Reshaping a minibinder against HypA

A methionine juts from a long helix of the hydrogenase maturation factor HypA, offering a flexible, greasy side chain among polar neighbors. This HypA, from an unclassified Spirochaetota bacterium, is the target of an 85-residue minibinder. Nothing here is measured in a lab: both structures and outcomes are computer predictions.

The target sequence is MMRVFQPDRQFTEFTMHELSLAMSVREIVEDAAKQNGAKKVNEVNIIVGEFSSVSSDALEFAMDVAKKGSVFEEAKINIKTTKTILLCSQCNQETAMKDYIFKCGACESASVKIVSGDRMYVDSIDIEN

The starting binder is QPPRKQRVIFRYPVENPYNLADFAEDFEEFERNARKYRREVRAGRKRAAARRFRKLERLVLKIYRKMRAKRPPRKYPYNFKVIPL

In silico complex, binder last:
């Protein structure tokens, strides 16, 4: 699914969705920094799957707000997207989803399901102790 | 001694652990102000847009504090791999 845009209402829902996710990222990063003895966090690396229903632009804004007053307030926020991988039940091949078309890239069967690239992760943080 | 620089890799899933209905009034207030902000930007009203943006920031922090107070337990354990930089 592409970034879903609807006039104002859709943007507001994505902003709230991305805001709640950014607040979760803040909690995760602060926990990880504390457990690893960090004095400072220099980078936060986030992975966003293509099919995760997360707008990278909205998430970037939300993260800029969510980092205020945190151990990572001055950190660079890196957001990378990853491709969505489909598993075909007809030919058992894994292929990358192209143009948001739910068909196997090998045999064009519609009997596919998503096996990765539909979630968001905090991948890593760069710290100083 | 100089601080050690490290990368902590833990690949932790990020989900929305909150029931957004619990914050409906706060999100409605944010939405109203976000609409006003967009109108002010489109109209070229730079000072008004700047004031509105600061209000959006305050609303976000207010919502954050409320959400933090209702945070459900974490679903996944952490598994840290630490690499020197």
């Amino acid at each position: 699914m592409m970034r879903v845009f609807q006039p104002d209402r859709q943007f507001t829902e994505f902003t709230m969705h991305e805001l709640s996710l950014a607040m979760s990222v803040r909690e995760i990063v602060e926990d990880a920094a504390k457990q690893n003895g960090a004095k400072k966090v220099n980078e936060v690396n986030i992975i966003v799957g293509e099919f995760s229903s997360v707008s990278s632009d909205a998430l970037e804004f939300a993260m800029d707000v969510a980092k205020k007053g945190s151990v990572f307030e001055e950190a660079k926020i890196n957001i990378k997207t990853t491709k969505t991988i489909l598993l075909c039940s007809q030919c058992n091949q894994e292929t990358a989803m192209k143009d948001y078309i739910f068909k196997c890239g090998a045999c064009e069967s519609a009997s596919v399901k998503i096996v990765s690239g539909d979630r968001m992760y905090v991948d890593s943080i760069d710290i100083e102790n | 001694q100089p601080p050690r620089k490290q990368r902590v890799i833990f690949r932790y899933p990020v989900e929305n652990p909150y029931n957004l209905a619990d914050f409906a009034e706060d999100f409605e207030e944010f939405e109203r102000n976000a609409r006003k902000y967009r109108r002010e930007v489109r109209a070229g009203r730079k000072r008004a847009a700047a004031r509105r943006f600061r209000k959006l920031e305050r609303l976000v922090l207010k919502i954050y504090r409320k959400m933090r107070a209702k945070r459900p337990p974490r679903k996944y354990p952490y598994n840290f791999k630490v690499i020197p930089l």

That methionine is target M23, and V60, I63, Y64 and M67 of the binder's second helix gather around it. Meanwhile, the binder's first strand and adjoining loops form backbone hydrogen bonds along the target's end, from M120 to N129. Each variant is built on the working design, meaning the best so far, and compared with it.

Do F27P and R68Y together make the binder grip better? No, predicted binding stays about the same. Proline in the first helix gives up phenylalanine's contacts with target M16 and L19, while tyrosine in the second rests against target R26, where arginine only grazed E27. The loss and gain may offset each other.

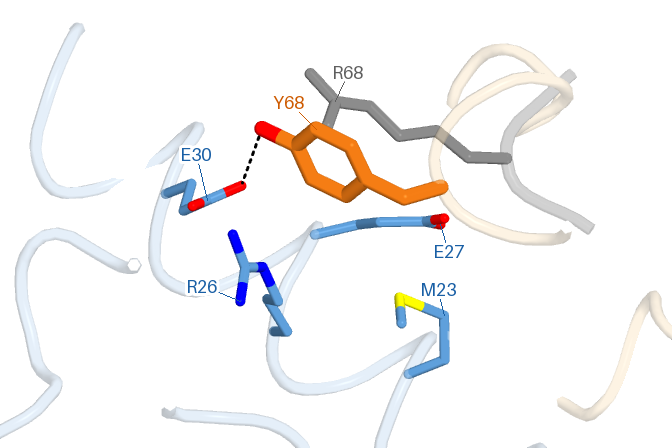
R68Y beside target M23, R26, E27 and E30, with the old side chain gray, the new one orange and target residues blue. The close-ups each come from a single predicted structure, whose polar contacts are dashed; only those that persist from model to model count as bonds in the text.

Does binding drop with Y64W? No, it is predicted to hold steady. The larger ring keeps tyrosine's contacts with target M23 and R26 and extends to E27, so there seems to be room here, but no reward for filling it.

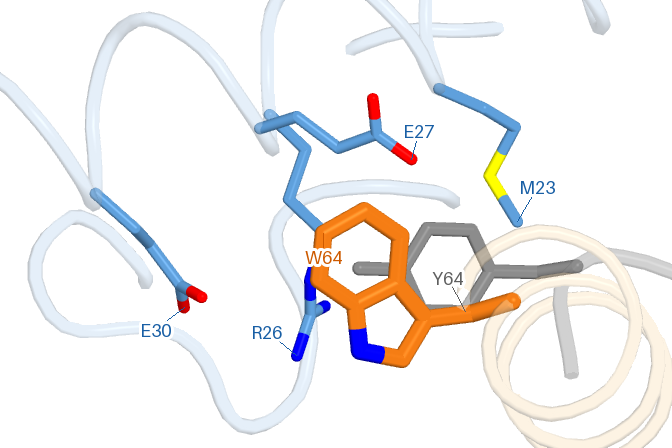
Y64W with target M23, R26, E27 and E30.

Is it true that Y18F would beat the working design? No, the two tie in the prediction. Neither ring makes lasting contact with the target from this loop, which may be why removing the hydroxyl matters little.

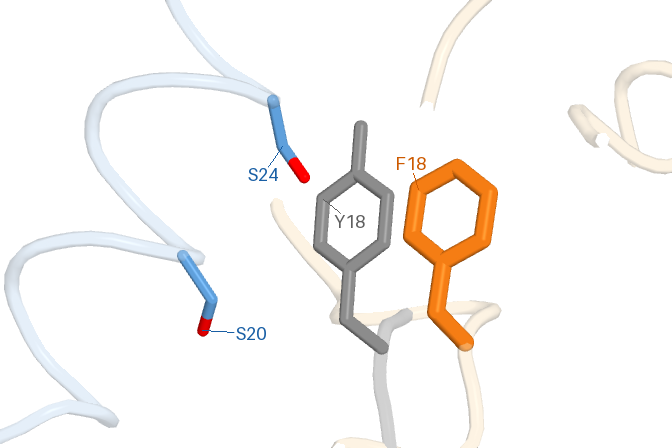
Y18F near target S20 and S24.

Does the F53Y variant outperform the working design? No, they are predicted to perform alike. With a hydroxyl added, this second-helix ring trades target F61 for F5, one aromatic partner for another.

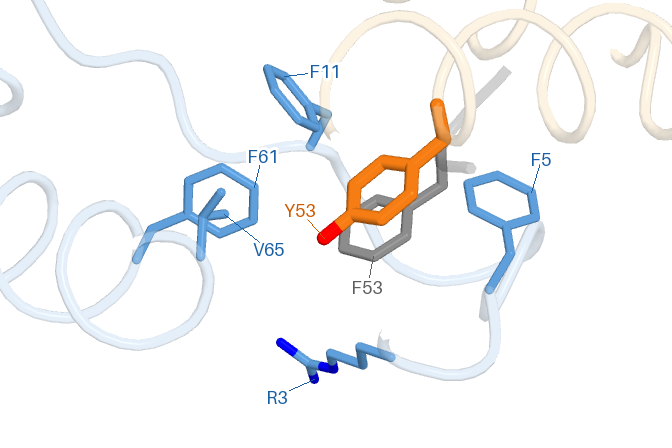
F53Y with target R3, F5, F11, F61 and V65.

Do E31D and I63V improve binding? No, the modelled strength is about the same. Both shorten a side chain while keeping its character. Binder position 31, in the first helix, only brushes the target either way, and valine at 63 still reaches target M23.

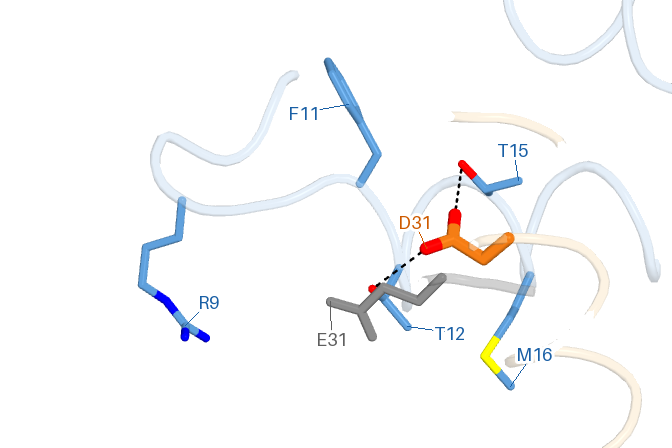
E31D near target R9, F11, T12, T15 and M16.

Does reversing a charge with R74E weaken binding? No, it holds steady in the prediction. This loop loses its salt bridge to target D31, and the glutamate finds no stable partner. The bridge may be worth little, as is common where water competes for the charges.

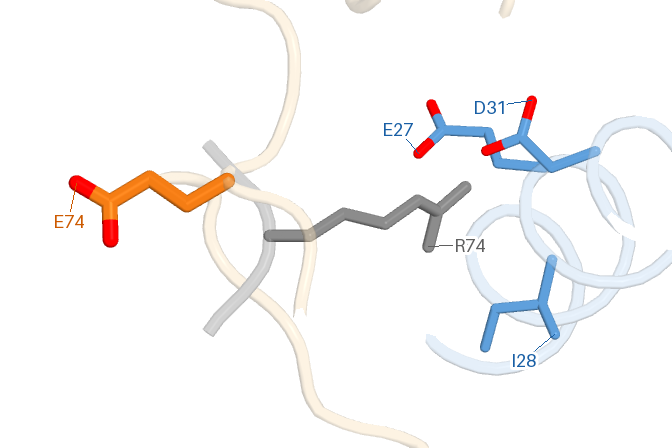
R74E with target E27, I28 and D31.

Would R4H with F30M beat the working design? No, they are expected to tie. Binder position 4 bonds to target N129 through its backbone, which histidine does too. In the first helix, methionine settles against target F14 and L19 where phenylalanine only skimmed T15, to no evident benefit.

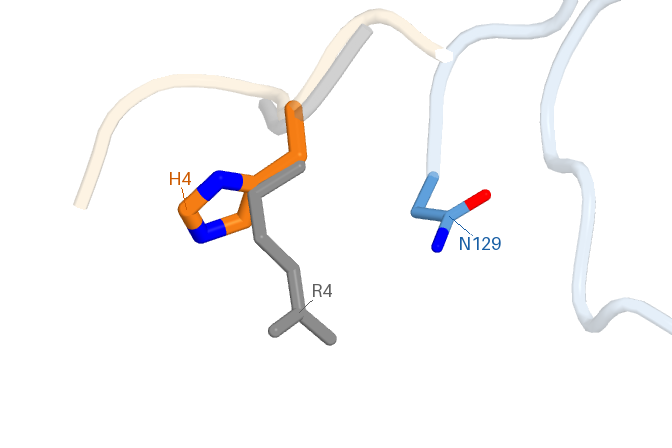
R4H beside target N129.

Does the variant with Q6L and E31Q come out ahead? No, it is predicted to perform much the same. Leucine keeps the strand's backbone bond to target I127 and trades a hydrogen bond to N129 for packing against I127. Glutamine at binder position 31 stays on the fringe of the interface.

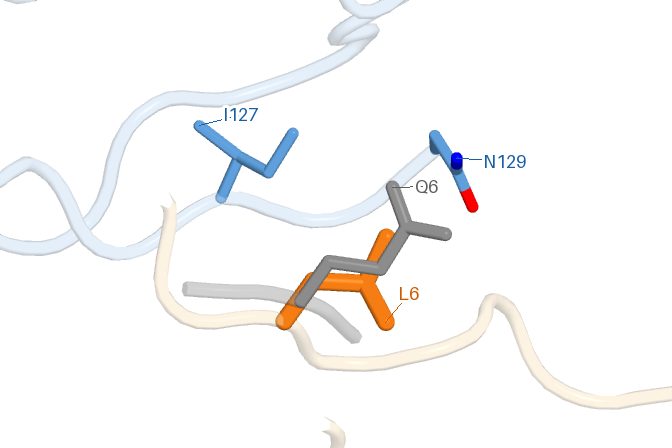
Q6L with target I127 and N129.

Do R11A and Y78F strengthen binding? No, computed binding is about level. Alanine drops the salt bridge to target D123 but preserves the loop's backbone bonds. In the binder's later loop, phenylalanine loses the hydrogen bond to target D31 and adds nonpolar contact with I28 and A32.

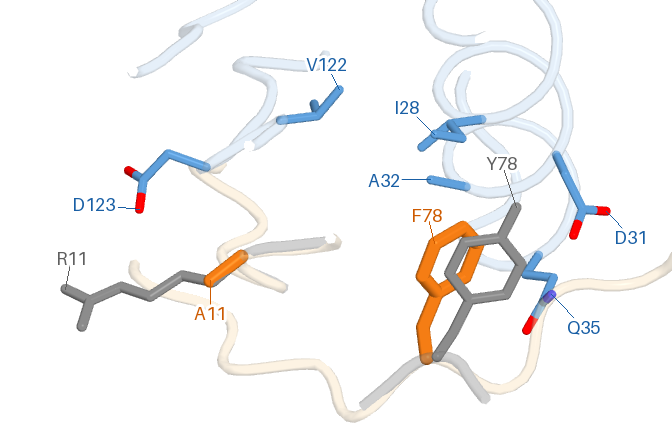
Y78F and R11A with target I28, D31, A32, Q35, V122 and D123.

Does binding fall with E28D and V60L? No, it is predicted to hold. Binder position 28, in the first helix, has no settled contact in either form. Leucine at 60 stays against target V65 and swaps M23 for L19, so its surroundings remain hydrophobic. The starting binder is still the working design.

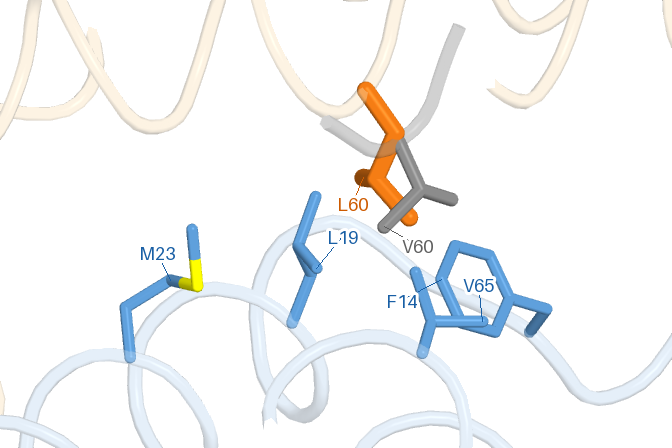
V60L among target F14, L19, M23 and V65.

Is it true that F27L with R68K would outperform the working design? Yes, it is predicted to bind better, and both substitutions carry forward. Leucine keeps target M16 but lets go of L19, while lysine, like arginine, hardly reaches target E27. That glutamate gains a hydrogen bond from binder Y18 and contact with binder Y64, and loses its salt bridge to binder R71. This rearrangement may help, but neither substitution can be credited alone.

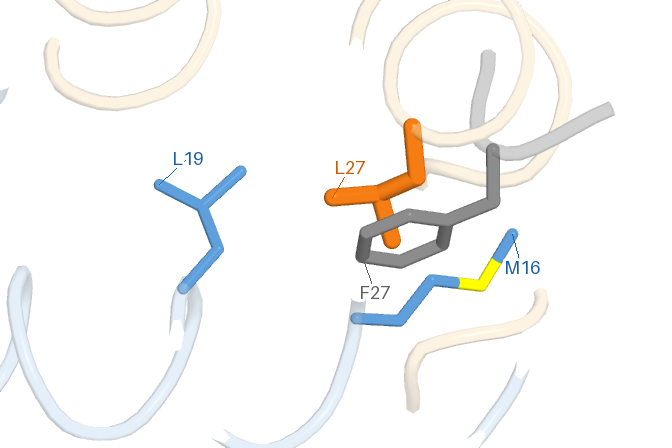
F27L beside target M16 and L19.

Does F53Y outperform this new working design? No, it underperforms in the prediction. Phenylalanine now lies against target F61, D64 and V65. Tyrosine hydrogen-bonds to D64 but leaves F61, and binder L56 and E57 come away from target V65. The polar bond apparently fails to repay the lost packing, although the starting binder tolerates the same substitution.

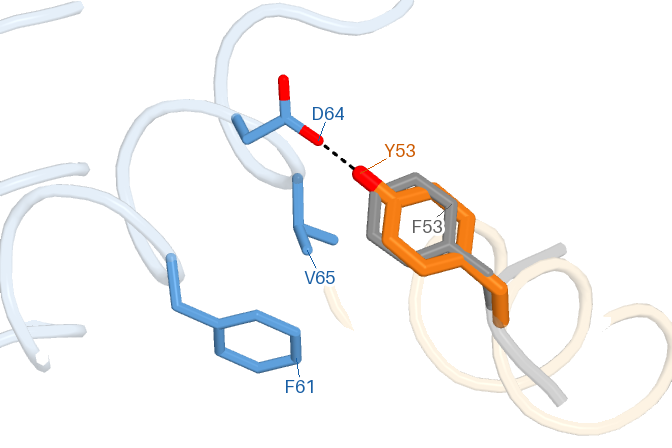
F53Y with target F61, D64 and V65.

Do Y64F and F80L make for tighter binding? No, predicted binding is worse. Without its hydroxyl, the ring at binder position 64 keeps target M23 but shifts from R26 and E27 to the nonpolar L19, V65 and A66. Leucine at loop position 80 loses phenylalanine's hold on target A32, Q35 and N36. Either change could be responsible.

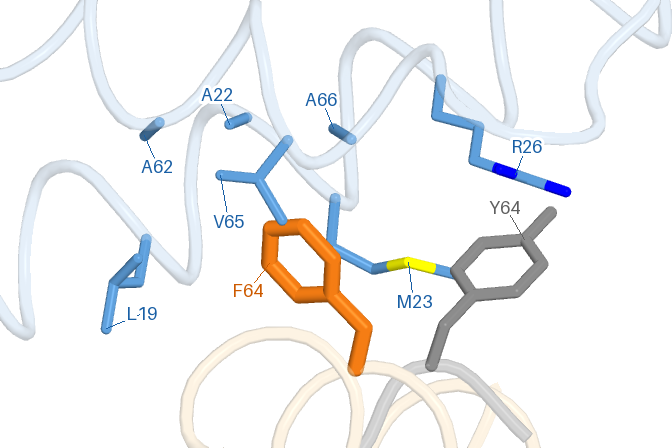
Y64F with target L19, A22, M23, R26, A62, V65 and A66.

Does binding drop with K5V and F80Y? Yes, it is predicted to drop. Lysine in the first strand lies along target E128, which the shorter valine scarcely reaches. Tyrosine adds a hydrogen bond to target Q35 but loses N36, and binder Q6 loses its bond to target N129. The cost cannot be assigned to either substitution.

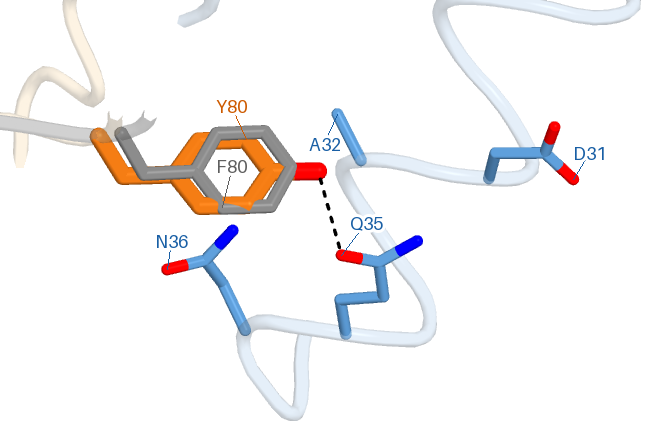
F80Y with target D31, A32, Q35 and N36.

Would V60A beat the working design? Yes, by a large predicted margin, and it becomes the new working design. Valine touches target M23, V65 and A66, whereas alanine touches only V65. Elsewhere, binder F30 now reaches target V65, binder R35 hydrogen-bonds to target T12, and binder R71 regains its salt bridge to target E27. A very small side chain may let the helices seat better. Size is not a simple rule, though, since the earlier variant carrying leucine here ties with valine.

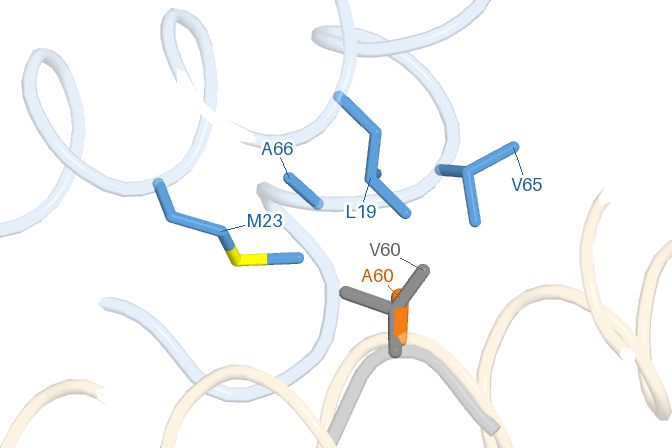
V60A among target L19, M23, V65 and A66.

Does the variant with F10M and F53Y do better still? No, it is predicted to underperform. In the loop after the first strand, methionine keeps target I28, A32 and V122 but misses S124 and I125, which the broad ring covers. Tyrosine retains target F61 and V65, adds F5 and bonds to the backbone of D64. Thinner packing at binder position 10 is a plausible cause, but F53Y has also done harm alone.

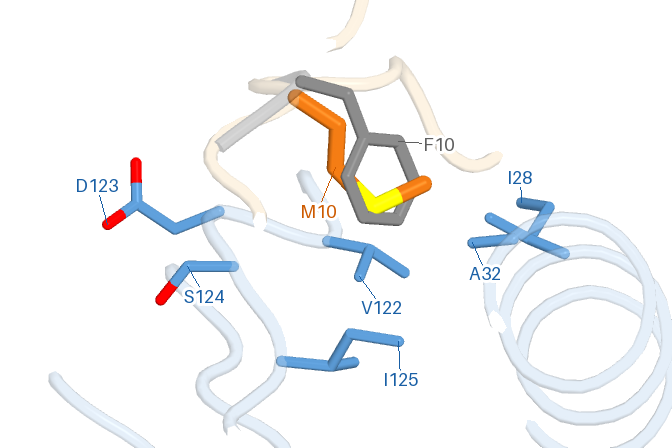
F10M with target I28, A32, V122, D123, S124 and I125.

Does I63D improve binding? No, predicted binding is far worse. Isoleucine rests on target M23, while aspartate makes no lasting contact, and binder Y18, R35 and Y64 lose interactions too. Since the variant with valine here holds steady, the likely problem is placing a charge against a greasy surface.

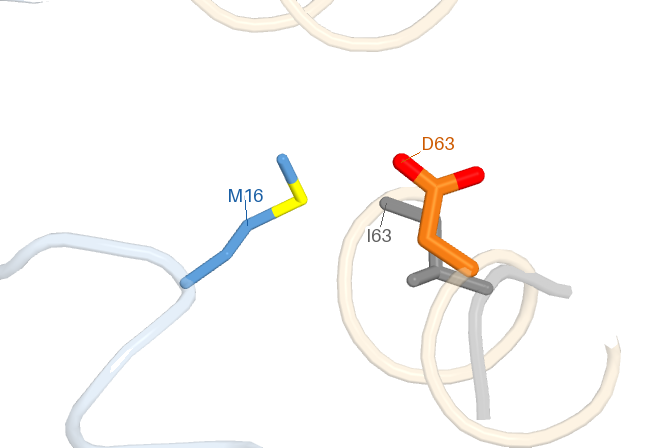
I63D with target M16, the old binder laid onto the new pose.

Does binding fall when L27F restores the original phenylalanine? No, it is predicted to hold steady, and the working design keeps leucine. The ring touches target L19 and S20 as well as M16, while binder R35 loses its bond to target T12. Leucine therefore seems unnecessary with A60 present, though that does not prove R68K caused the earlier gain.

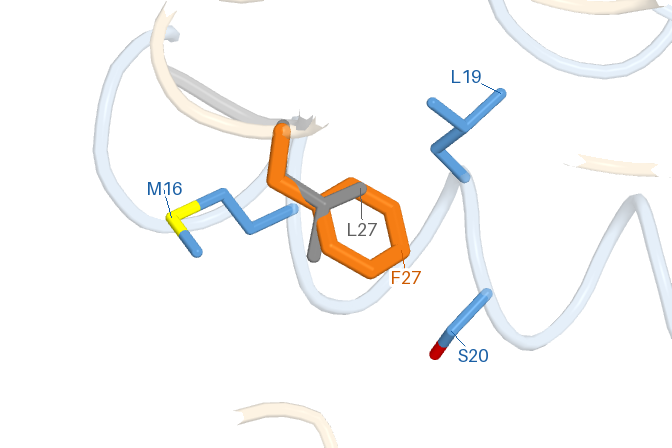
L27F beside target M16, L19 and S20.

The best design overall carries F27L, V60A and R68K. It is predicted to bind far better than the start, with a confidently modelled interface.

Its sequence is QPPRKQRVIFRYPVENPYNLADFAEDLEEFERNARKYRREVRAGRKRAAARRFRKLERLALKIYRKMKAKRPPRKYPYNFKVIPL

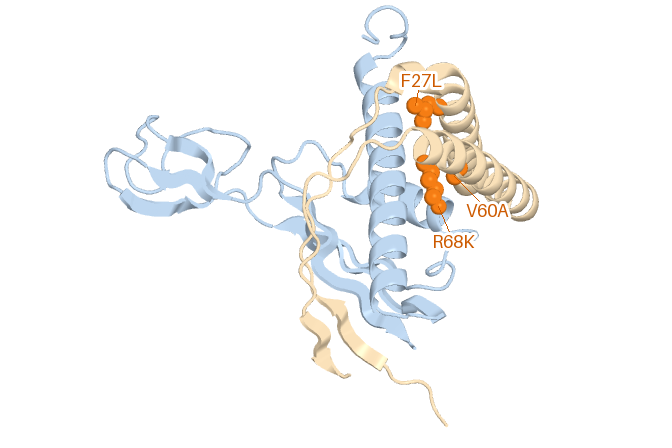
The final complex, with the target pale blue, the binder pale orange and side chains that differ from the start as orange spheres.

For this target, the predictions favor a binder that pairs its backbone with the target's last strand and covers the neighboring helices with nonpolar side chains. Along that pairing, binder positions 4, 6 and 11 accept other side chains, while F10 spans target strand and helix and is best kept. The clearest preferences lie on the binder's second helix: a small alanine at 60 facing target V65, a hydrophobic residue at 63 against target M23, and phenylalanine at 53 beside target F61. Tyrosine or tryptophan suits binder position 64, and leucine or phenylalanine suits 27. Phenylalanine is the safest choice at 80, although the evidence there, as at 10, comes from paired substitutions.

Above all, the predictions argue against a negative charge at binder position 63. They also discourage trading snug ring packing for an extra hydrogen bond, or assuming that a larger side chain will hold better because it touches more of the target.